A binder for this site on the ribonuclease P protein component of Mesorhizobium japonicum faces a mixed surface. Loops present nonpolar valine, proline and methionine side chains, while the adjoining helices carry both acidic and basic groups. The binder has to cover the former without burying the latter unpaired.

The target sequence is: MGQNPKRLLKRAEFLAVRRGEKRRGRFFLVEVLDRGDGGVPRVGYTVTKKVGNAVVRNRVRRRLKEAVRVHAADDMVPGNDYVIVGRDDALRAPFGQLKAELSRRFRGTR

The starting binder is a nanobody (VHH) with the sequence: QLQLVESGGGLVQAGGSLRLSCTASGRGFLMGWFRQGPGKEREFVALINSRRGRTYYADSVKGRFTISRDNAKNTLYLQMNSLKSEDTAVYYCAAHSIGPSTGDIEEYWGKGTRVTVSS

The two are predicted to dock like this:
Amino acid sequence: MGQNPKRLLKRAEFLAVRRGEKRRGRFFLVEVLDRGDGGVPRVGYTVTKKVGNAVVRNRVRRRLKEAVRVHAADDMVPGNDYVIVGRDDALRAPFGQLKAELSRRFRGTR
Amino acid sequence: QLQLVESGGGLVQAGGSLRLSCTASGRGFLMGWFRQGPGKEREFVALINSRRGRTYYADSVKGRFTISRDNAKNTLYLQMNSLKSEDTAVYYCAAHSIGPSTGDIEEYWGKGTRVTVSS
């Protein structure tokens, strides 16, 4: 047995996080649920309809995914599930600011 | 694909010490150890954040186990002191990484190394 990739894919898991702690940022909202198991952190992405059409929302989603991949993932806590809710400010935010704000919301402190 | 190979398991008397190693072919943002005891589910033991070095421990091992990393050797360690019979388990090295195109979290496991603590 070598590797077992795992993802936040089930609808019920996603919805449970949506009822969790809200960490509001400049460009997005981060919802957080502590599963209590110390297991792999998981992340999901959604973008509000106010941001624009499907093309625009997909671009925001891609920007958020990249910010997590290159930076903010290092601030995820074992046992936590995260949902990032992209808002209209996320489309044009400078990428450096997007990364830094996500990192702060994942840490849950300043 | 990230590969993890554990070593250092064995038989040790209660109160003794053992050091586990995990050689990794790459890096995850969190890396560490889980264990599965007889008749039990796999449980978290210790994790270390790769960039910031922050450590996380299960309550049952705090103060007795220390996780560390040697970046030059791409090797993760678990120093286990004051071992108890309850620590008997197969210990698995694990890594959490991000898929480069999906942004999804991926989890990788070694095959495990057995630790037996005799009383």

All complexes described here are modeled, and the binding outcomes are predictions drawn from them. Residues are numbered sequentially along each chain, not by an antibody scheme. Each round applies one or more swaps to the parent sequence, meaning the best design so far, and is judged against it.

Round 1 combines R51T, in the binder's CDR2 loop, with I105F in CDR3, and the predicted effect is strongly negative. In the parent sequence, Arg51 forms a salt bridge with target Asp74 and a hydrogen bond with His71, while Ile105 rests against target Pro41, Arg42, Val43 and Met76. The variant cannot be placed reliably. Loss of the charge pair, crowding by the new ring, or both could be responsible.

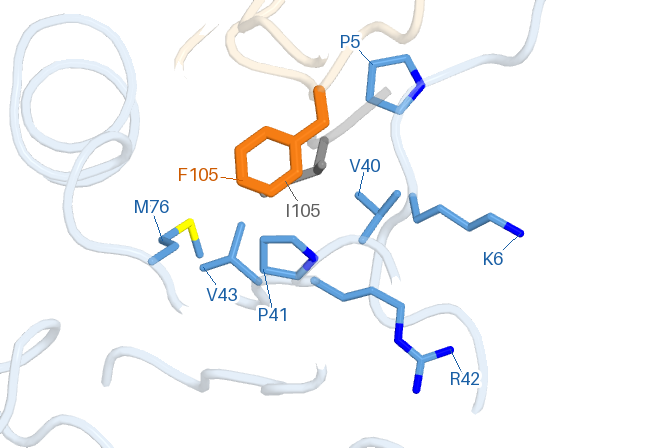
I105F is shown with the old side chain in gray, the new one in orange, and target residues including Pro41, Arg42, Val43 and Met76 in blue. Here and below, any dashes link polar atoms that lie close in one sampled model; some don't hold up in repeat predictions, and the text doesn't count them.

Round 2 makes the CDR1 swap F29V, which is expected to reduce affinity sharply. Binder Phe29 spans target Pro41, Ala73, Asp74 and Met76, linking a loop to the end of a helix. With valine, no dependable binding mode emerges, perhaps because a short, branched side chain cannot cover the same surface.

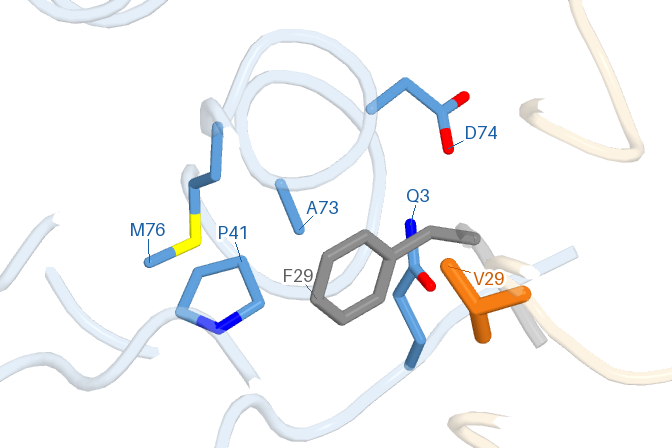
F29V is shown beside target Pro41, Ala73, Asp74 and Met76.

In round 3, F29Y and I98F together are predicted to be harmful. The first adds a hydroxyl to the ring that lies against target Pro41 and Met76. The second enlarges a CDR3 side chain that touches Arg69 and Ala73 on the target helix. The new complex is too uncertain to interpret, and this round cannot separate the swaps.

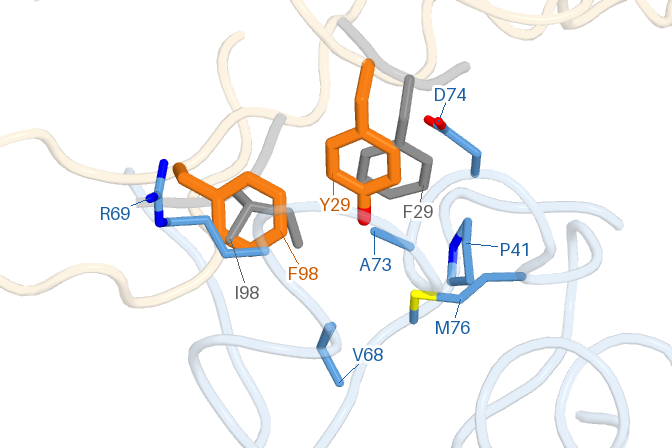
F29Y and I98F appear with target Pro41, Val68, Arg69, Ala73, Asp74 and Met76.

Round 4 introduces F29P, and predicted binding is much weaker. Proline removes the aromatic surface that meets target Pro41, Ala73, Asp74 and Met76, and it also restricts the CDR1 backbone. Either change could matter, but there is no trustworthy structure to distinguish them.

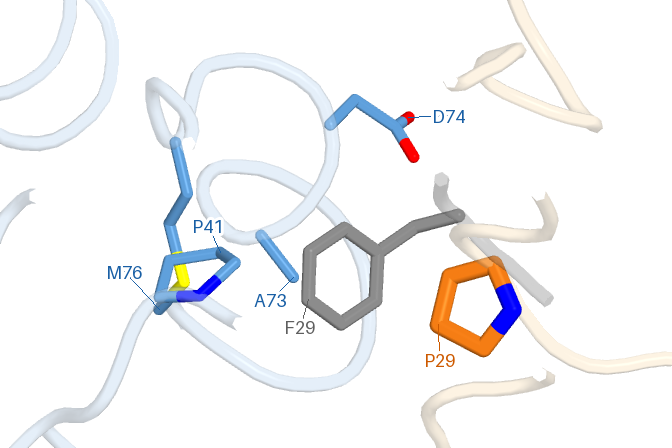
F29P is drawn against target Pro41, Ala73, Asp74 and Met76.

Round 5 pairs Y56P with E106D, giving what is expected to be a far weaker binder. Tyr56, just beyond CDR2, originally lies against target Pro78, and Glu106 in CDR3 touches target Pro5. The variant's contacts are unresolved. Aromatic rings stack well on proline, so losing that pairing is a plausible cost, although backbone strain or the shorter acid may also contribute.

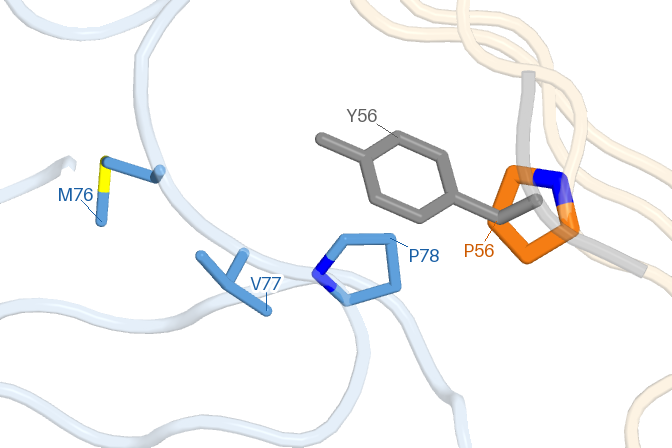
Y56P is shown near target Met76, Val77 and Pro78.

The swaps in round 6, L30A and E107D, are predicted to be very harmful. Binder Leu30 bridges target Pro41 and Pro78, and binder Glu107 leans on target Val40. Both replacements are shorter and may fail to reach these nonpolar residues, though the model settles on no clear arrangement.

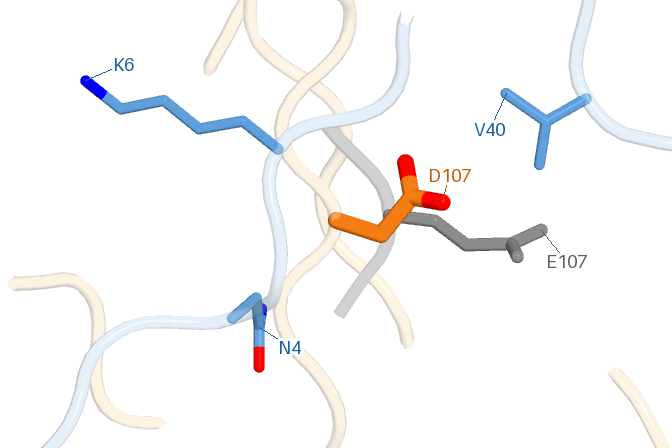
E107D is shown with target Asn4, Lys6 and Val40.

Round 7 tests L30I with R52T, and the pair is expected to reduce affinity greatly. Isoleucine keeps the size of Leu30 but branches nearer the backbone, which may alter its fit against target Pro41 and Pro78. Threonine cannot keep the salt bridge from Arg52 to target Asp75, although it also removes a positive charge near target Arg107. Without a reliable complex, the cost cannot be assigned to either swap.

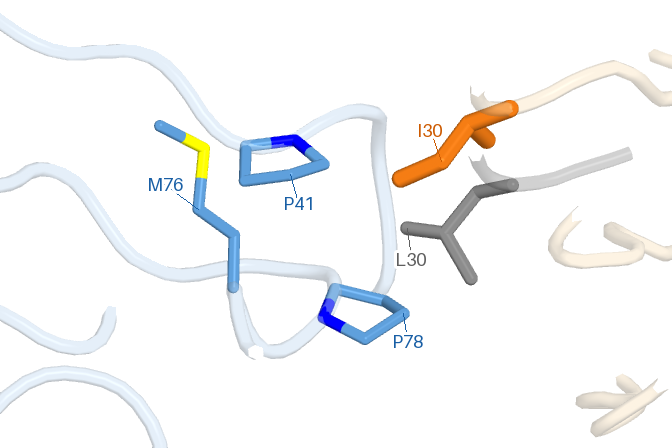
L30I appears beside target Pro41, Met76 and Pro78.

For Y56R and Y108A in round 8, the predicted effect is strongly negative. The binder gives up the ring that covers target Pro78 and the ring at the end of CDR3 that touches target Gln3. A flexible, charged arginine may be a poor substitute against proline, and alanine offers little surface, but the variant's placement is uncertain.

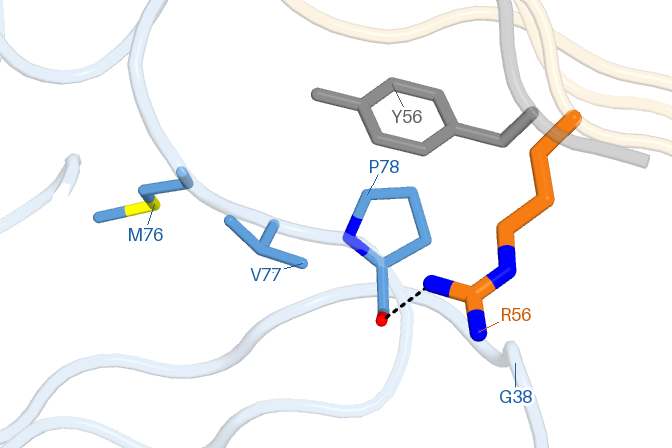
Y56R is drawn with target Gly38, Met76, Val77 and Pro78.

Round 9 makes Y108F alone, which is predicted to be harmless. Phenylalanine meets target Gln3 as tyrosine does, suggesting that the hydroxyl contributes little. Binder Phe29 loses its contact with target Asp74 at no evident cost. With no gain, the swap is not carried forward.

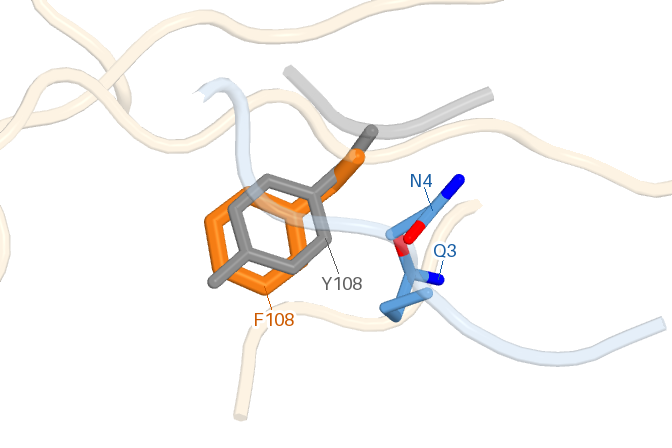
Y108F is shown next to target Gln3 and Asn4.

Round 10 combines F29M and H96A, and predicted binding is far weaker. Methionine is nonpolar but lacks the rigid, flat face that Phe29 presents to the target patch around Pro41 and Met76. At the start of CDR3, alanine removes the ring that His96 sets against target Val40. Either loss could explain why no convincing complex forms in the model.

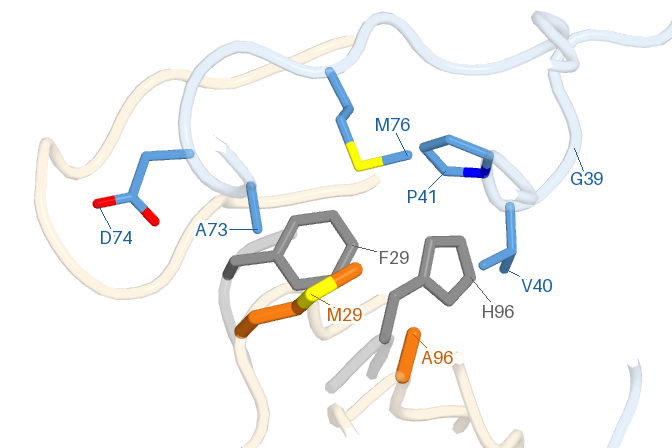
F29M and H96A appear with target Val40, Pro41, Ala73, Asp74 and Met76.

In round 11, E107Q is expected to leave affinity essentially unchanged. Glutamate rests on target Val40, whereas glutamine only grazes it and the target stretch from Gln3 to Lys6. Elsewhere, binder Ile98 reaches target Val68, Ile105 reaches target Lys6, and Gly103 gains a backbone hydrogen bond to target Tyr45. These additions bring no net benefit, but the charge at position 107 appears dispensable. The parent sequence is retained.

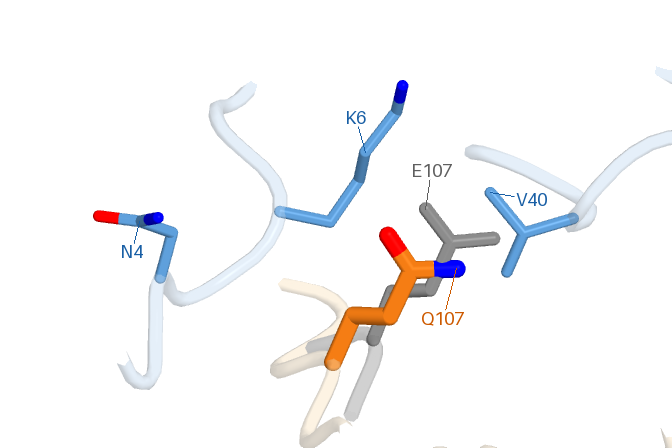
E107Q is shown near target Asn4, Lys6 and Val40.

Round 12 introduces L30D, which is predicted to be severely harmful. It puts a carboxylate where leucine contacts target Pro41 and Pro78. The variant has no well-defined bound position, but a likely penalty is the removal of water from a charge that neither proline can compensate.

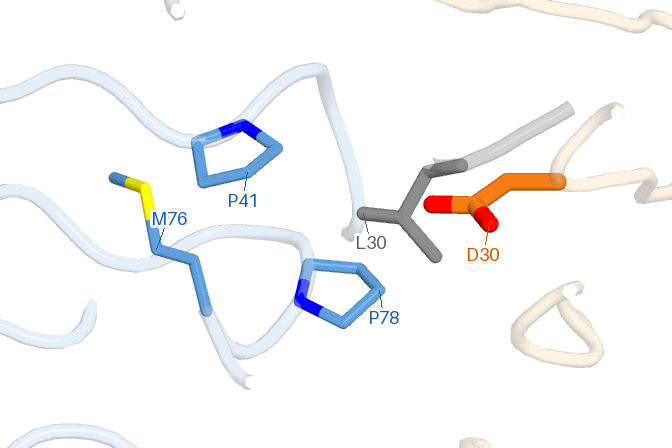
L30D is drawn beside target Pro41, Met76 and Pro78.

Round 14 is preceded by a test of H96Y in round 13, for which the predicted effect is neutral. Tyrosine keeps the contact that histidine makes with target Val40, so the position seems to accept another ring. Binder Ile105 loses touch with target Pro41, as does Glu107 with target Val40. The parent sequence stays as it is.

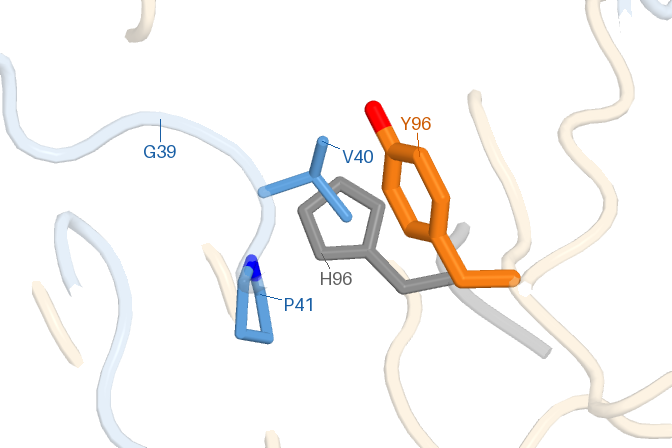
H96Y appears with target Gly39, Val40 and Pro41.

With F29Y alone, the round 14 variant is expected to be a much weaker binder. Its geometry is unresolved, but the only chemical change is a hydroxyl, which suggests that the site formed by target Pro41, Ala73, Asp74 and Met76 lacks room or a partner for that group. The smaller loss in round 3 hints that I98F partly offsets this swap, although I98F is untested on its own.

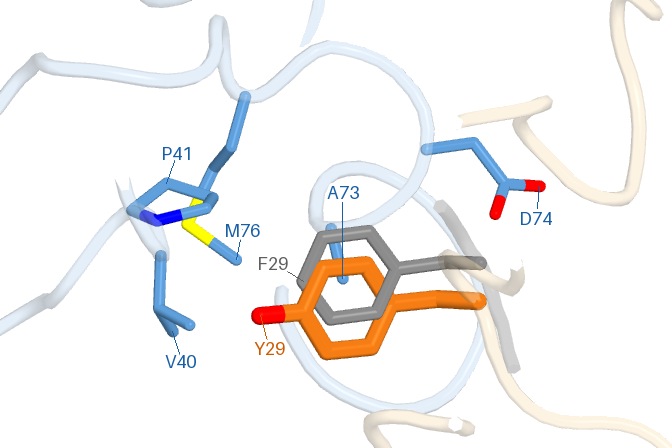
F29Y is shown among target Val40, Pro41, Ala73, Asp74 and Met76.

Round 15 makes I105V, which is expected to enhance affinity. Isoleucine contacts target Pro41, Arg42, Val43 and Met76. Valine, one carbon smaller, keeps Pro41 and Met76 and trades the strand residues for Val40. Binder Ile98 also gains target Val68, and Gly103 forms a backbone hydrogen bond to target Tyr45. The smaller side chain may let CDR3 settle more comfortably, though those last contacts also appear in round 11 without benefit. This variant becomes the parent sequence.

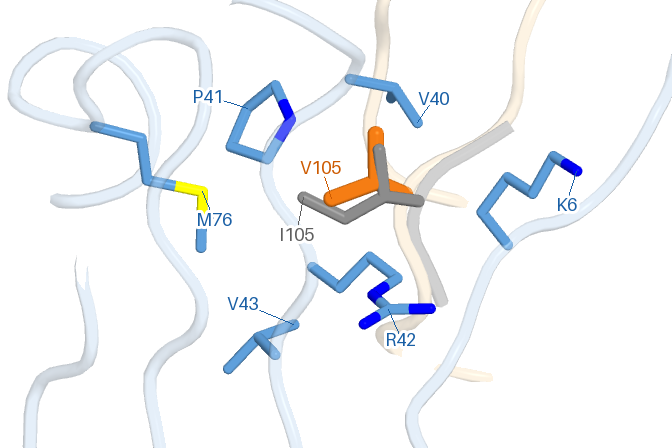
I105V is drawn with target Val40, Pro41, Arg42, Val43 and Met76.

Round 16 adds E106Y, and predicted binding is much weaker. Tyrosine still touches target Pro5, as glutamate does, but binder Gly103 loses its hydrogen bond to target Tyr45 and Val105 separates from target Met76. The bulky ring may therefore displace the neighboring part of CDR3 while preserving its own contact. The swap is not kept.

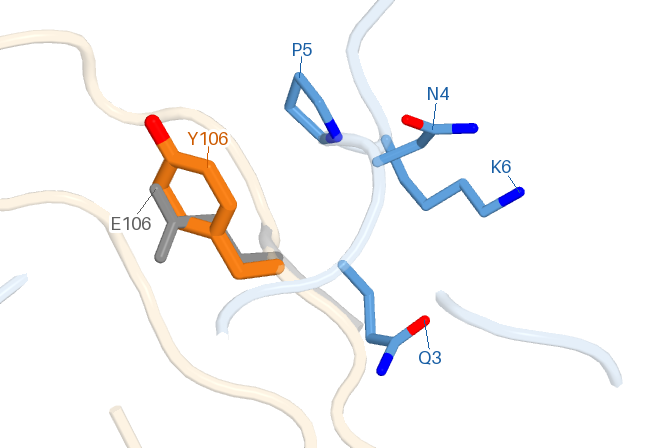
E106Y is shown beside target Gln3, Asn4, Pro5 and Lys6.

In round 17, R52Y and I98Q are together predicted to be highly harmful. Tyrosine cannot replace the salt bridge from Arg52 to target Asp75, and glutamine brings a polar amide to where Ile98 lies along target Val68, Arg69 and Ala73. Both are plausible costs, and the modeled complex is too doubtful to favor one explanation.

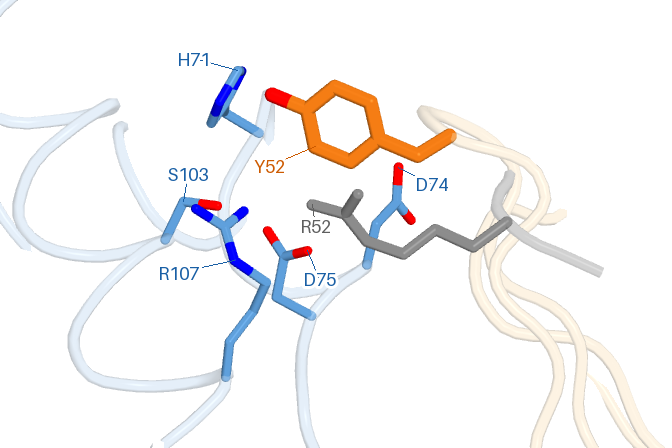
R52Y appears with target His71, Asp74, Asp75, Ser103 and Arg107.

Round 18 pairs H96F with E107G, and the predicted effect is positive. Phenylalanine keeps the contact of His96 with target Val40. Glycine gives up the contacts that Glu107 makes with target Lys6 and Val40, and only brushes Pro5. Binder framework residue Phe34 now meets Val40, while Val105 leaves it. A less polar ring and the removal of a nearby acid may give Val40 a more suitable environment, but neither swap can be credited alone. Both are carried forward.

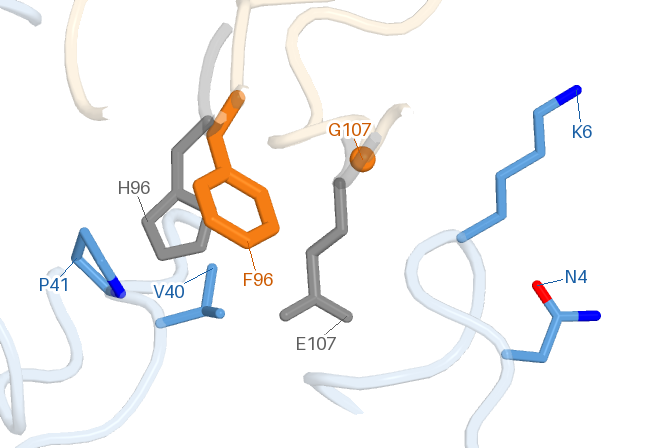
E107G and H96F are shown with target Asn4, Lys6, Val40 and Pro41.

The best design overall carries H96F, I105V and E107G. It is expected to be a much stronger binder than the starting nanobody, and its interface is modeled with confidence.

Its sequence is: QLQLVESGGGLVQAGGSLRLSCTASGRGFLMGWFRQGPGKEREFVALINSRRGRTYYADSVKGRFTISRDNAKNTLYLQMNSLKSEDTAVYYCAAFSIGPSTGDVEGYWGKGTRVTVSS

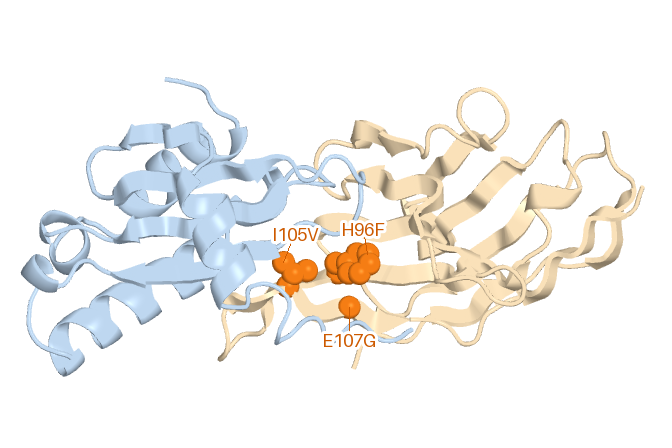
The whole final complex is shown with the target in pale blue, the binder in pale orange, and the side chains that differ from the start as orange spheres.

The predictions favor a binder that covers target Val40, Pro41, Met76 and Pro78 with closely fitting nonpolar groups. The clearest preference is for phenylalanine at binder position 29, where valine, proline and even tyrosine are each predicted to be very harmful. Leucine at 30 suits the paired prolines, and aspartate should be avoided there. Position 96 accepts several rings against target Val40, with phenylalanine in the best design.

Around this core, the favored design keeps Tyr56 on target Pro78, Ile98 along the target helix, and Arg51 and Arg52 paired with target Asp74 and Asp75. The evidence for these positions is less direct, because they change only in combined swaps. Binder Asn49 adds a hydrogen bond to the backbone of target Asp74.

In CDR3, the predictions favor small side chains at 105 and 107, namely valine and, alongside Phe96, glycine. Neither is a prominent contact in the final model, where Thr102 and Gly103 make backbone hydrogen bonds to target Lys65 and Tyr45. Position 108 tolerates tyrosine or phenylalanine, whereas tyrosine at 106 is disfavored. Overall, the predictions favor preserving the nonpolar core and its flanking salt bridges, while avoiding polar groups in that core and added bulk from positions 105 to 107.